# Substitutions in a minibinder against shikimate kinase

The binder covered a surface of gammaproteobacterial shikimate kinase made up of a β-strand, a neighboring helix and nearby loops. The starting design, a 90-residue minibinder, laid its second strand along the target's strand and rested its second helix on the adjacent, largely nonpolar patch.

Target sequence: MNTHNIILIGPMGSGKSTIGKMLAHSLDLPLLDSDKEIEQRTGATIPLIFEIEGEAGFRDREVAVIEEITRGTDWVLATGGGAILREENRRLFAERGFVVYLHASVHQQAERTAQDTQRPLLQNNDPRWWI

Starting binder: MIIKIQELNESEDDFYDETDDLKDERLVKKIIEVLKEVVKDGESIEILFPSKELLEKYKGKKEVTFPSIVISKNNGKIEIKFGKGVIIVQ

Here is the predicted structure of the unmutated complex.
């Protein structure tokens, strides 16, 4: 079948939302964004949800939202940076989509202005740490 | 989960030939084209394609090799390196 379920994972600052939007546009697929869906359903921002319900409450909502929005086919999903922390999410990602891990260079994560983009990048074997 | 890029010298053809996990070469190429548009001068974007096993299990130390791609832009020129990344599962 010509179905494309694409799941972008990776740490915060890896550009998942921007890349996801462009990829979805290029493939003529809808972009799903789990953090935005949580905010829309609750009427609250992610930080407020953490404050009121704790991380555990947010992660429970995240699991439920991801399960529901990934039931169909032909989409691009941009995940929150911590989505892979729950086993439930990892199982769904493995079962339902083509998983792409995105990692930005140290320069991109430390970038302050566009003018200063000519720094050396990945000349060493600097590992990127991600849980 | 600890990610270390280990080997980025494979040719594009060798990359696809050696990577049984990639289901859709066409999709990977489309992802690369998007990343070429996003990467800024002086930057690199690293992508890896984790296996189902890693996504479901990441306890205990285990080195697992995955297909990886690094897209860099330097002085307006795009460089694409194909290779393998190593993830250390803790």
């Amino acid at each position: 079948m010509n179905t494309h379920n694409i799941i972008l994972i990776g740490p915060m600052g890896s550009g998942k939302s921007t890349i996801g939007k462009m990829l979805a546009h290029s493939l003529d697929l809808p972009l799903l964004d789990s953090d935005k869906e949580i905010e829309q359903r609750t009427g609250a921002t992610i930080p407020l949800i953490f404050e009121i319900e704790g991380e555990a409450g947010f992660r429970d909502r995240e699991v439920a939202v991801i399960e529901e929005i990934t039931r169909g086919t032909d989409w691009v999903l941009a995940t929150g940076g911590g989505a892979i922390l729950r086993e439930e999410n990892r199982r769904l990602f493995a079962e339902r989509g083509f998983v792409v891990y995105l990692h930005a260079s140290v320069h991109q994560q430390a970038e302050r202005t566009a003018q200063d983009t000519q720094r050396p990048l990945l000349q060493n074997n600097d590992p990127r740490w991600w849980i | 989960m600890i990610i270390k890029i280990q080997e980025l010298n494979e040719s594009e053809d060798d990359f696809y030939d050696e990577t049984d996990d990639l289901k859709d070469e066409r999709l990977v190429k489309k992802i690369i084209e998007v990343l070429k548009e996003v990467v800024k001068d002086g930057e690199s974007i690293e992508i890896l394609f984790p296996s189902k096993e890693l996504l479901e299990k990441y306890k205990g130390k285990k080195e697992v090799t995955f297909p990886s791609i690094v897209i860099s832009k330097n002085n307006g020129k795009i460089e694409i390196k194909f290779g393998k990344g190593v993830i250390i599962v803790q």

All structures and binding outcomes here were computed, and none was measured. Each candidate was built on the current lead, initially the starting design, and compared with it. Substituted residues belong to the binder, and the residues they contact belong to the target.

## Candidate 1

Lys4→Leu/Lys30→Ile/Glu46→Tyr/Tyr58→Ser replaced residues that had grazed Asn125, touched Leu27, and hydrogen-bonded to His103 and Arg90, respectively. The set was predicted to be neutral for binding and was not kept.

In a shifted pose, Leu4 paired with Leu122, Ile30 still touched Leu27, and Tyr46 kept the backbone bond to His103, while Ser58 lost Arg90. Gains and losses may have cancelled.

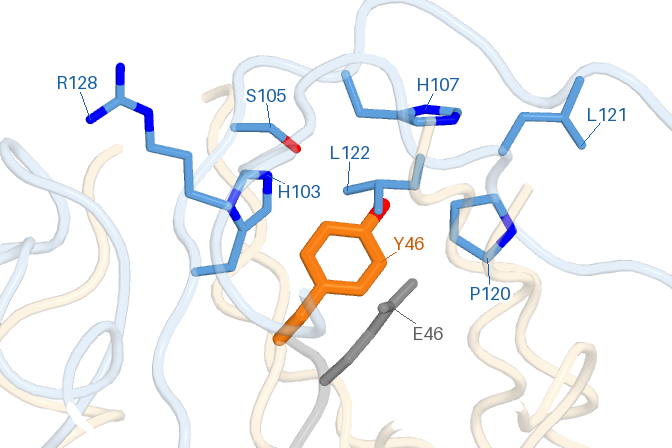
Glu46→Tyr near target His103, with the old side chain gray, the new one orange and target residues blue. Each close-up shows one of several predicted models, with close polar atoms joined by dashes; a bond that most other predictions lack is treated as absent in the text.

## Candidate 2

In Val34→Ile/Pro50→Ile/Leu55→Phe/Asn74→Glu, helical Val34 had touched Met22 and Leu23, Pro50 had met Val99 and Tyr101, and Leu55 had contacted Arg90, Ala94 and Val99. Asn74 had no steady partner. With these changes, predicted binding went up, and the candidate became the current lead.

The pose shifted. Ile50 gained a backbone hydrogen bond to Val99, Glu74 bonded to His107, Ile34 kept its partners, and Phe55 retained only Ala94. Isoleucine has the backbone NH that proline lacks, so extended strand pairing was a plausible contributor.

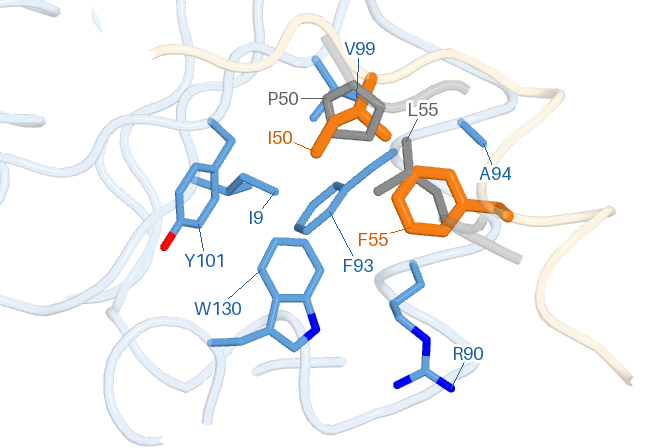
Leu55→Phe and Pro50→Ile by target Ala94, Val99 and Tyr101, with the old binder laid onto the new pose.

## Candidate 3

Ile3→Gln/Leu27→Thr/Gly42→Tyr/Glu46→Gln altered Ile3, which lay against Tyr101, Trp129 and Trp130, and Leu27, against Ile6 and Phe98. Gly42 and Glu46 had hydrogen-bonded to His107 and His103. Carrying these substitutions, the binder was impaired in predicted binding.

Gln3 kept only Tyr101 and Thr27 only Phe98. Tyr42 traded its backbone bonds for contact with Ala104 through Val106, and Gln46 kept just its backbone pairing. Reduced nonpolar coverage may have contributed.

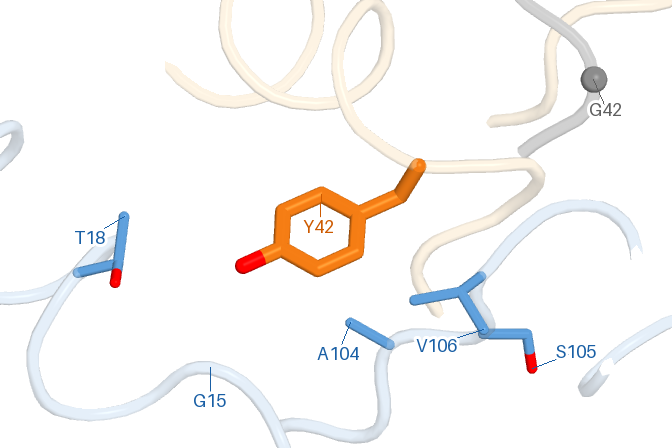
Gly42→Tyr by target Ala104, Ser105 and Val106, with the old binder laid onto the new pose.

## Candidate 4

Ile34→Asp/Lys52→Glu/Lys59→Arg/Glu74→Ala changed residues touching Met22 and Leu23 (Ile34), Ala94 (Lys52) and His107 (Glu74), plus the uninvolved Lys59. In the model, this appeared to impair binding severely.

Asp34 bonded to Ser26 but lost Met22, Glu52 only brushed the target, and Arg59 and Ala74 had no steady contact. A carboxylate is costly to bury beside nonpolar side chains, making Asp34 the likeliest cause.

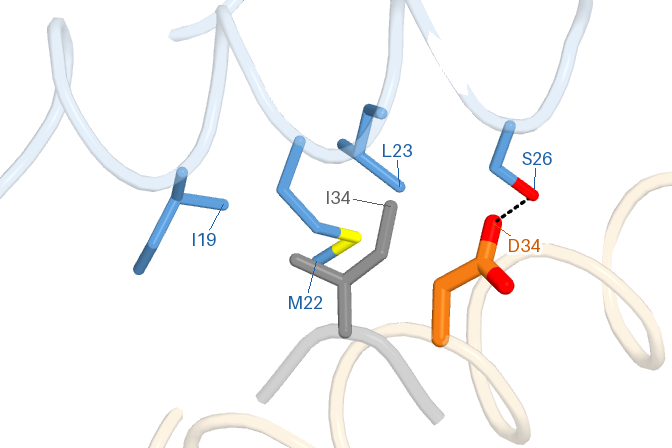
Ile34→Asp near target Ile19, Met22, Leu23 and Ser26.

## Candidate 5

Ile2→Val/Ile47→Ser/Glu74→Met/Lys81→Glu replaced Ile47, which touched Leu102 from the pairing strand, and Glu74, which bonded to His107. Ile2 and Lys81 had no lasting contacts. The combination sharply weakened predicted affinity.

The binder could not be placed reliably, so contacts offered no explanation. Polar serine may have suited the leucine-facing site poorly.

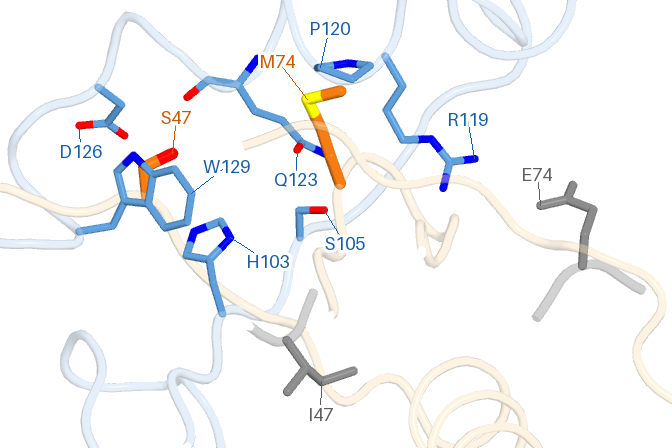
Glu74→Met and Ile47→Ser with target His103, Ser105 and Trp129, the variant laid onto the earlier design's pose.

## Candidate 6

In Ile34→Tyr/Leu35→Gln/Ile50→Glu/Lys81→Glu, Ile34 and Leu35 had covered Ile19, Met22 and Leu23 between them, Ile50 had lain against Val99 and Tyr101, and Lys81 was uninvolved. The changes left a much weaker predicted binder.

No dependable pose emerged. Bulky, polar or charged groups had replaced aliphatic ones, plausibly spoiling the fit at both helix and strand.

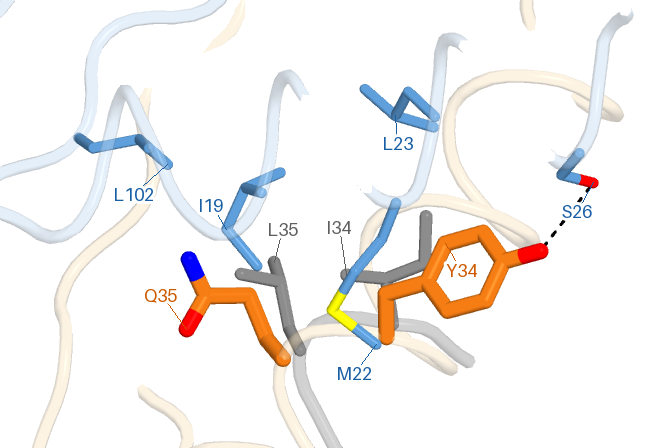
Ile34→Tyr and Leu35→Gln near target Ile19, Met22 and Leu23.

## Candidate 7

Before Ile3→Arg/Ser44→Ala/Ile47→Phe/Lys59→Tyr, Ile3 had touched Tyr101, Trp129 and Trp130, Ser44 had bonded to Ser105 and His107, and Ile47 had met Leu102. Lys59 had no partner. The set was predicted to be unfavorable for binding.

Arg3 left the aromatic cluster for a backbone bond to Asp126, and Ala44 lost His107. Phe47 added Val100 and Tyr59 reached Arg90, but these gains apparently did not compensate in the shifted pose.

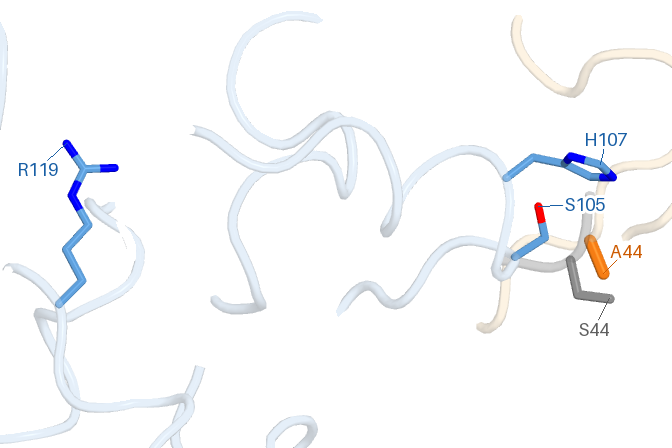
Ser44→Ala beside target Ser105 and His107.

## Candidate 8

Lys23→Asn/Leu27→Ile/Ile47→Ala/Lys52→Gln changed the uninvolved Lys23, along with Leu27 (touching Ile6 and Phe98), Ile47 (Leu102) and Lys52 (Ala94). Computed binding rose, and this candidate became the current lead.

Asn23 hydrogen-bonded to His4 and the Thr3 backbone, Ile27 added His4, and Gln52 bonded to the Glu95 backbone and touched Gly97. Ala47 made only light contact, while binder Ile31 and Ile34 reached Val100 and Ile19. The smaller side chain may have let the helix settle closer, although no substitution was tested alone.

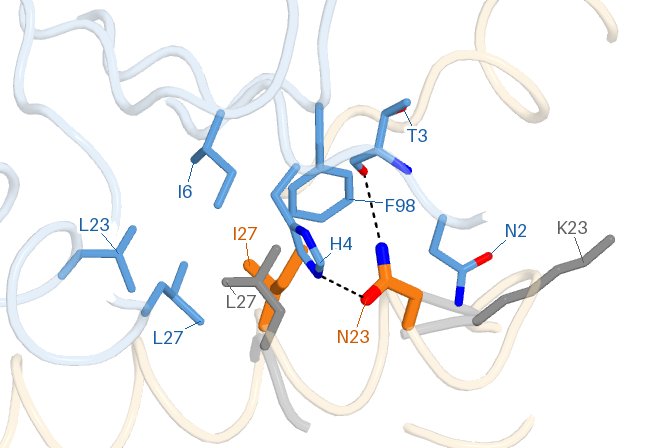
Leu27→Ile and Lys23→Asn near target Thr3, His4, Ile6 and Phe98.

## Candidate 9

In Lys4→Arg/Leu8→Tyr/Ile31→Phe/Ile34→Leu, Lys4 had touched Asn125 and Leu8 nothing steadily. Ile31 had met Leu23 and Val100, and Ile34 had spanned Ile19, Met22 and Leu23. With these substitutions, the binder fell below the current lead in modeled binding.

Phe31 additionally reached Leu8, Ile19 and Leu102, Leu34 lost Ile19, and Arg4 and Tyr8 only grazed the target. Broader contact did not ensure a better result, perhaps because the ring crowded the helix.

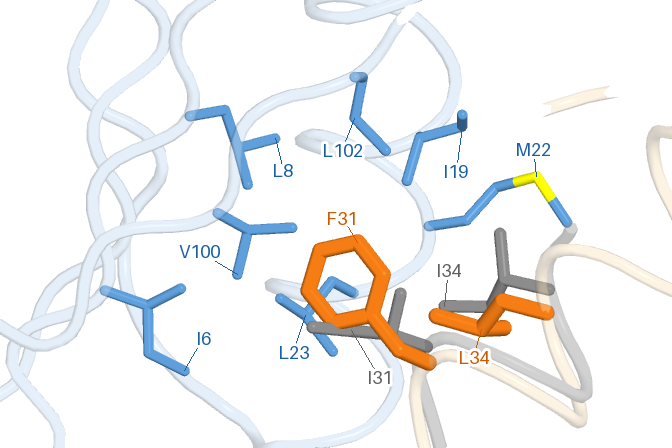
Ile31→Phe and Ile34→Leu among target Ile19, Leu23, Val100 and Leu102.

## Candidate 10

Gln6→Lys/Ser44→Glu/Glu46→Leu/Val86→Thr changed strand residues paired with Ser105 (Ser44) and His103 (Glu46), and two without steady contacts. As modeled, this appeared to leave binding unaffected, and the current lead stayed.

Both backbone pairings survived, with Glu44 adding His107 and Leu46 adding Tyr101. The main chain probably mattered more than the side chains here.

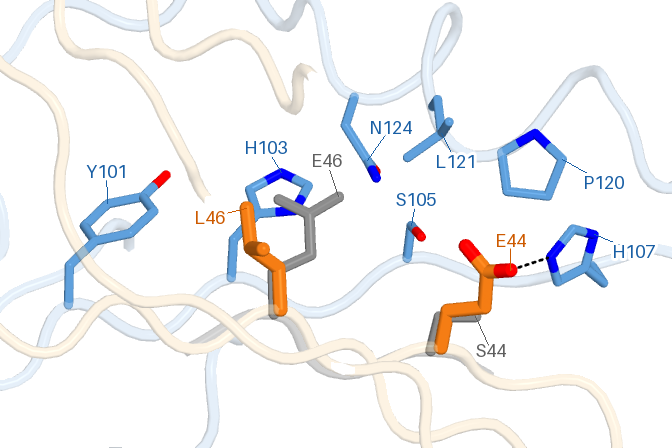
Ser44→Glu and Glu46→Leu beside target Tyr101, His103, Ser105 and His107.

## Candidate 11

Arg26→Lys/Glu46→Asp/Glu74→Gly/Asn75→His replaced residues hydrogen-bonded to His4, His103 and His107, respectively, and the uninvolved Asn75. Predicted affinity was greatly weakened.

The pose shifted, none of the new residues held a steady contact, and binder Asn23 lost its bond to His4. Aspartate and glycine both favor strands poorly, so these conservative or small replacements may have loosened the binder's sheet.

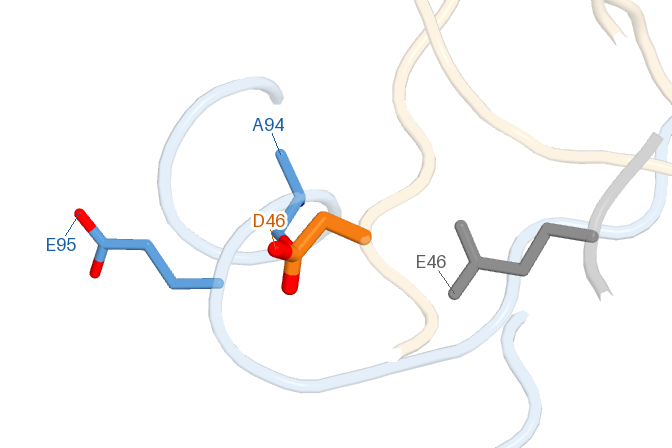
Glu46→Asp with target Ala94 and Glu95, the old binder laid onto the new pose.

## Candidate 12

In Lys4→Gly/Glu37→Ala/Ala47→Val/Phe49→Leu, Lys4 had touched Asn125, Glu37 had touched Met22, Ala47 had skimmed Val100 through Leu102, and Phe49 had met Phe98 and Val100. The result was a weaker predicted binder.

Gly4 and Ala37 lost contact, while Val47 and Leu49 kept their partners. Binder Met1 and Ile3 also lost Arg90 and Tyr101, suggesting that glycine loosened the first strand.

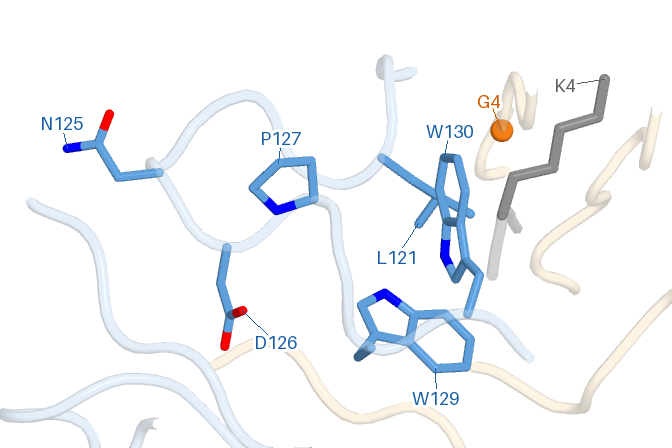
Lys4→Gly near target Asn125, Trp129 and Trp130.

## Candidate 13

Gln6→Glu/Arg26→Pro/Ile50→Pro/Gln52→Lys changed the uninvolved Gln6 and residues hydrogen-bonded to His4, Val99 and Glu95, respectively. The set was computed to be unfavorable for binding.

Those bonds disappeared in a shifted pose, although Pro50 still touched Val99 and Lys52 met Ala94. The loss fitted the earlier inference that position 50 benefits from a backbone NH, but Pro26 could also have distorted its helix.

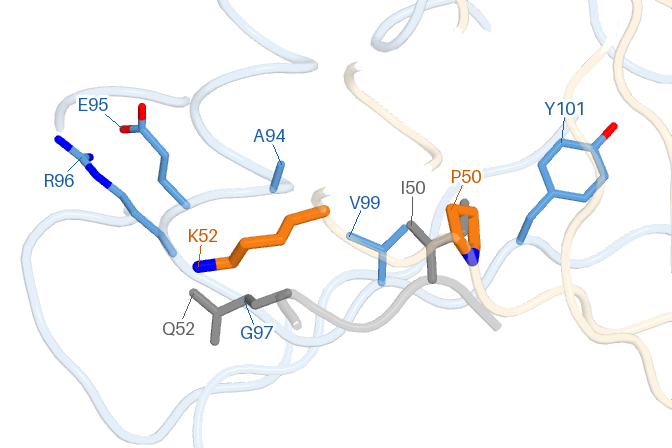
Ile50→Pro and Gln52→Lys near target Ala94, Glu95 and Val99.

## Candidate 14

In Gln6→Arg/Glu46→Arg/Ala47→Pro/Phe49→Gly, Gln6 had no partner, Glu46 had paired with His103, Ala47 had skimmed the target strand, and Phe49 had covered Phe98 and Val100. With these changes, predicted binding dropped steeply.

No trustworthy placement was found. Proline and glycine probably undermined the pairing strand, and Gly49 also removed an aromatic contact surface.

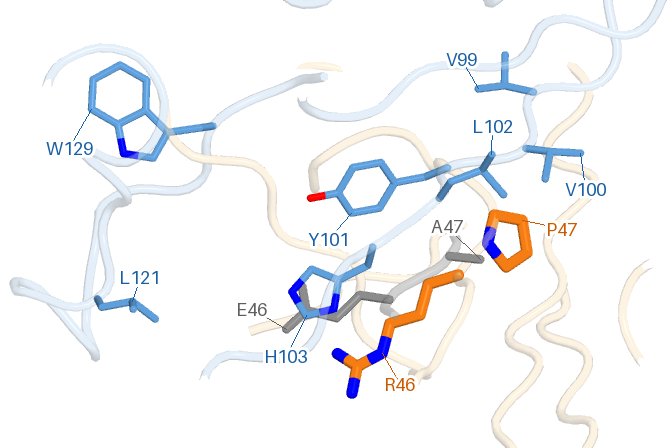
Glu46→Arg and Ala47→Pro along target Val99 through His103.

## Candidate 15

Lys4→Pro/Arg26→Glu/Glu43→Lys/Ile45→Met replaced residues that touched Asn125, bonded to His4, bonded to His107, and brushed His103 and Ala104, respectively. Carrying them, the binder was heavily impaired in modeled binding.

Its position was too uncertain to assign contacts. Proline in the first strand and the charge reversals were all possible causes.

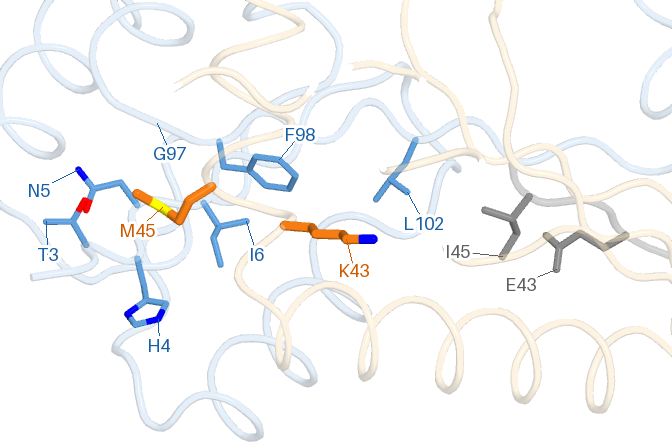
Ile45→Met and Glu43→Lys with target His4, Ile6 and Phe98, the variant laid onto the earlier design's pose.

## Candidate 16

Asp24→Glu/Glu37→Gly/Glu46→Leu/Ser51→Gly altered residues touching Phe98 (Asp24 and Ser51), Met22 (Glu37) and His103 (Glu46). The model showed no apparent effect on binding, and the current lead was retained.

Glu24 kept Phe98, Leu46 stayed paired and added Tyr101, and Gly51 formed a backbone bond with Val99. Gly37 lost Met22, suggesting that this contact was dispensable or compensated.

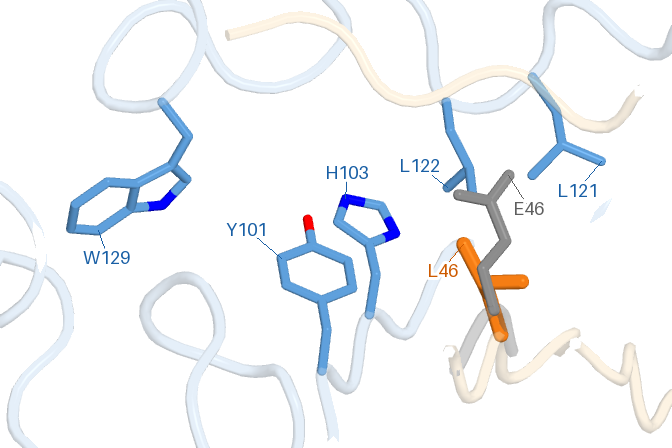
Glu46→Leu beside target Tyr101 and His103.

## Candidate 17

In Ile2→Trp/Leu35→Tyr/Glu46→Lys/Phe55→Trp, Ile2 had no steady partner, while the others had contacted Ile19, His103 and Ala94, respectively. These changes drastically weakened predicted affinity.

The modeled complex was unreliable. The larger aromatic side chains may not have fitted, particularly Tyr35 against the target helix.

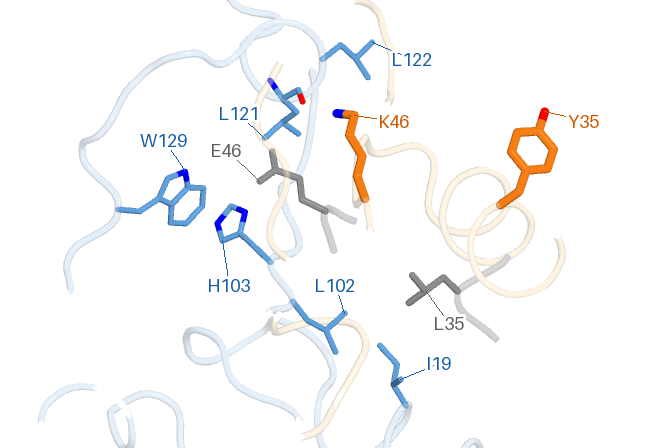
Leu35→Tyr and Glu46→Lys with target Ile19 and His103, the variant laid onto the earlier design's pose.

## Candidate 18

Ile2→Leu/Asp24→Asn/Glu46→Lys/Glu74→Lys changed the uninvolved Ile2 and residues contacting Phe98, His103 and His107, respectively. It left an equally good predicted binder, which did not displace the current lead.

Leu2 grazed Arg128 and Trp130, Asn24 kept Phe98, Lys46 remained backbone-paired, and Lys74 lost His107. Lys46 alone was therefore unlikely to explain the previous result, and the Glu74 bond seemed nonessential.

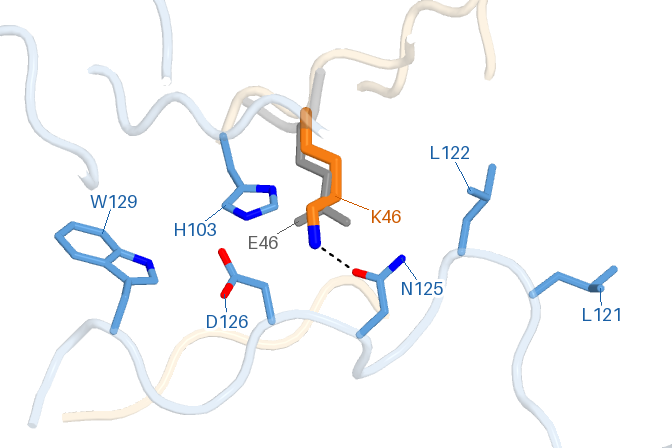
Glu46→Lys near target His103 and Leu121.

## What the target wants

The best design was candidate 8, which carried Val34→Ile/Pro50→Ile/Leu55→Phe/Asn74→Glu together with Lys23→Asn/Leu27→Ile/Ile47→Ala/Lys52→Gln. It had a confidently modeled interface and better predicted binding than the start.

Final binder: MIIKIQELNESEDDFYDETDDLNDERIVKKIIEILKEVVKDGESIEALFISQELFEKYKGKKEVTFPSIVISKENGKIEIKFGKGVIIVQ

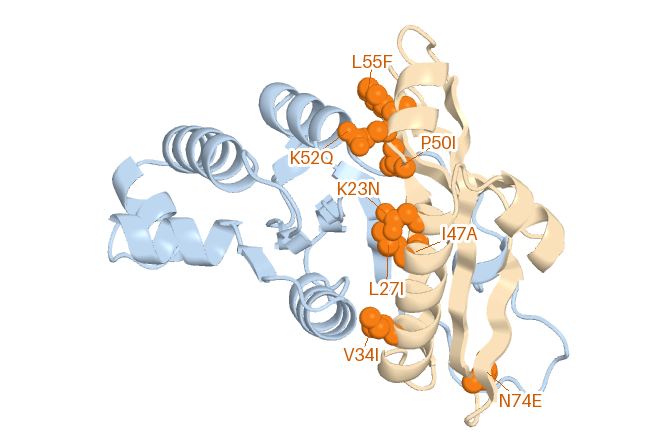
The whole final complex, with the target pale blue, the binder pale orange and side chains that differ from the start as orange spheres.

The predictions favored an unbroken binder strand, with positions 42, 44, 46, 48 and 50 backbone-paired to target His107, Ser105, His103, Tyr101 and Val99. Position 46 accepted varied side chains when that pairing held. The best design had alanine at 47, phenylalanine at 49 and isoleucine at 50.

They also favored aliphatic residues at binder positions 27, 31, 34, 35 and 38, covering target Ile6, Ile19, Met22, Leu23, Phe98 and Val100, with Ile3 against target Tyr101. At the rim, binder Asn23 and Arg26 supplied hydrogen bonds to target His4, and binder Gln52 to the Glu95 backbone.

Because substitutions came in groups, the cautions remain inferences. The predictions disfavored proline or glycine within the binder's strands, aspartate at 46, polar replacements at 3, and charged, polar or aromatic replacements at the helix's nonpolar contact positions.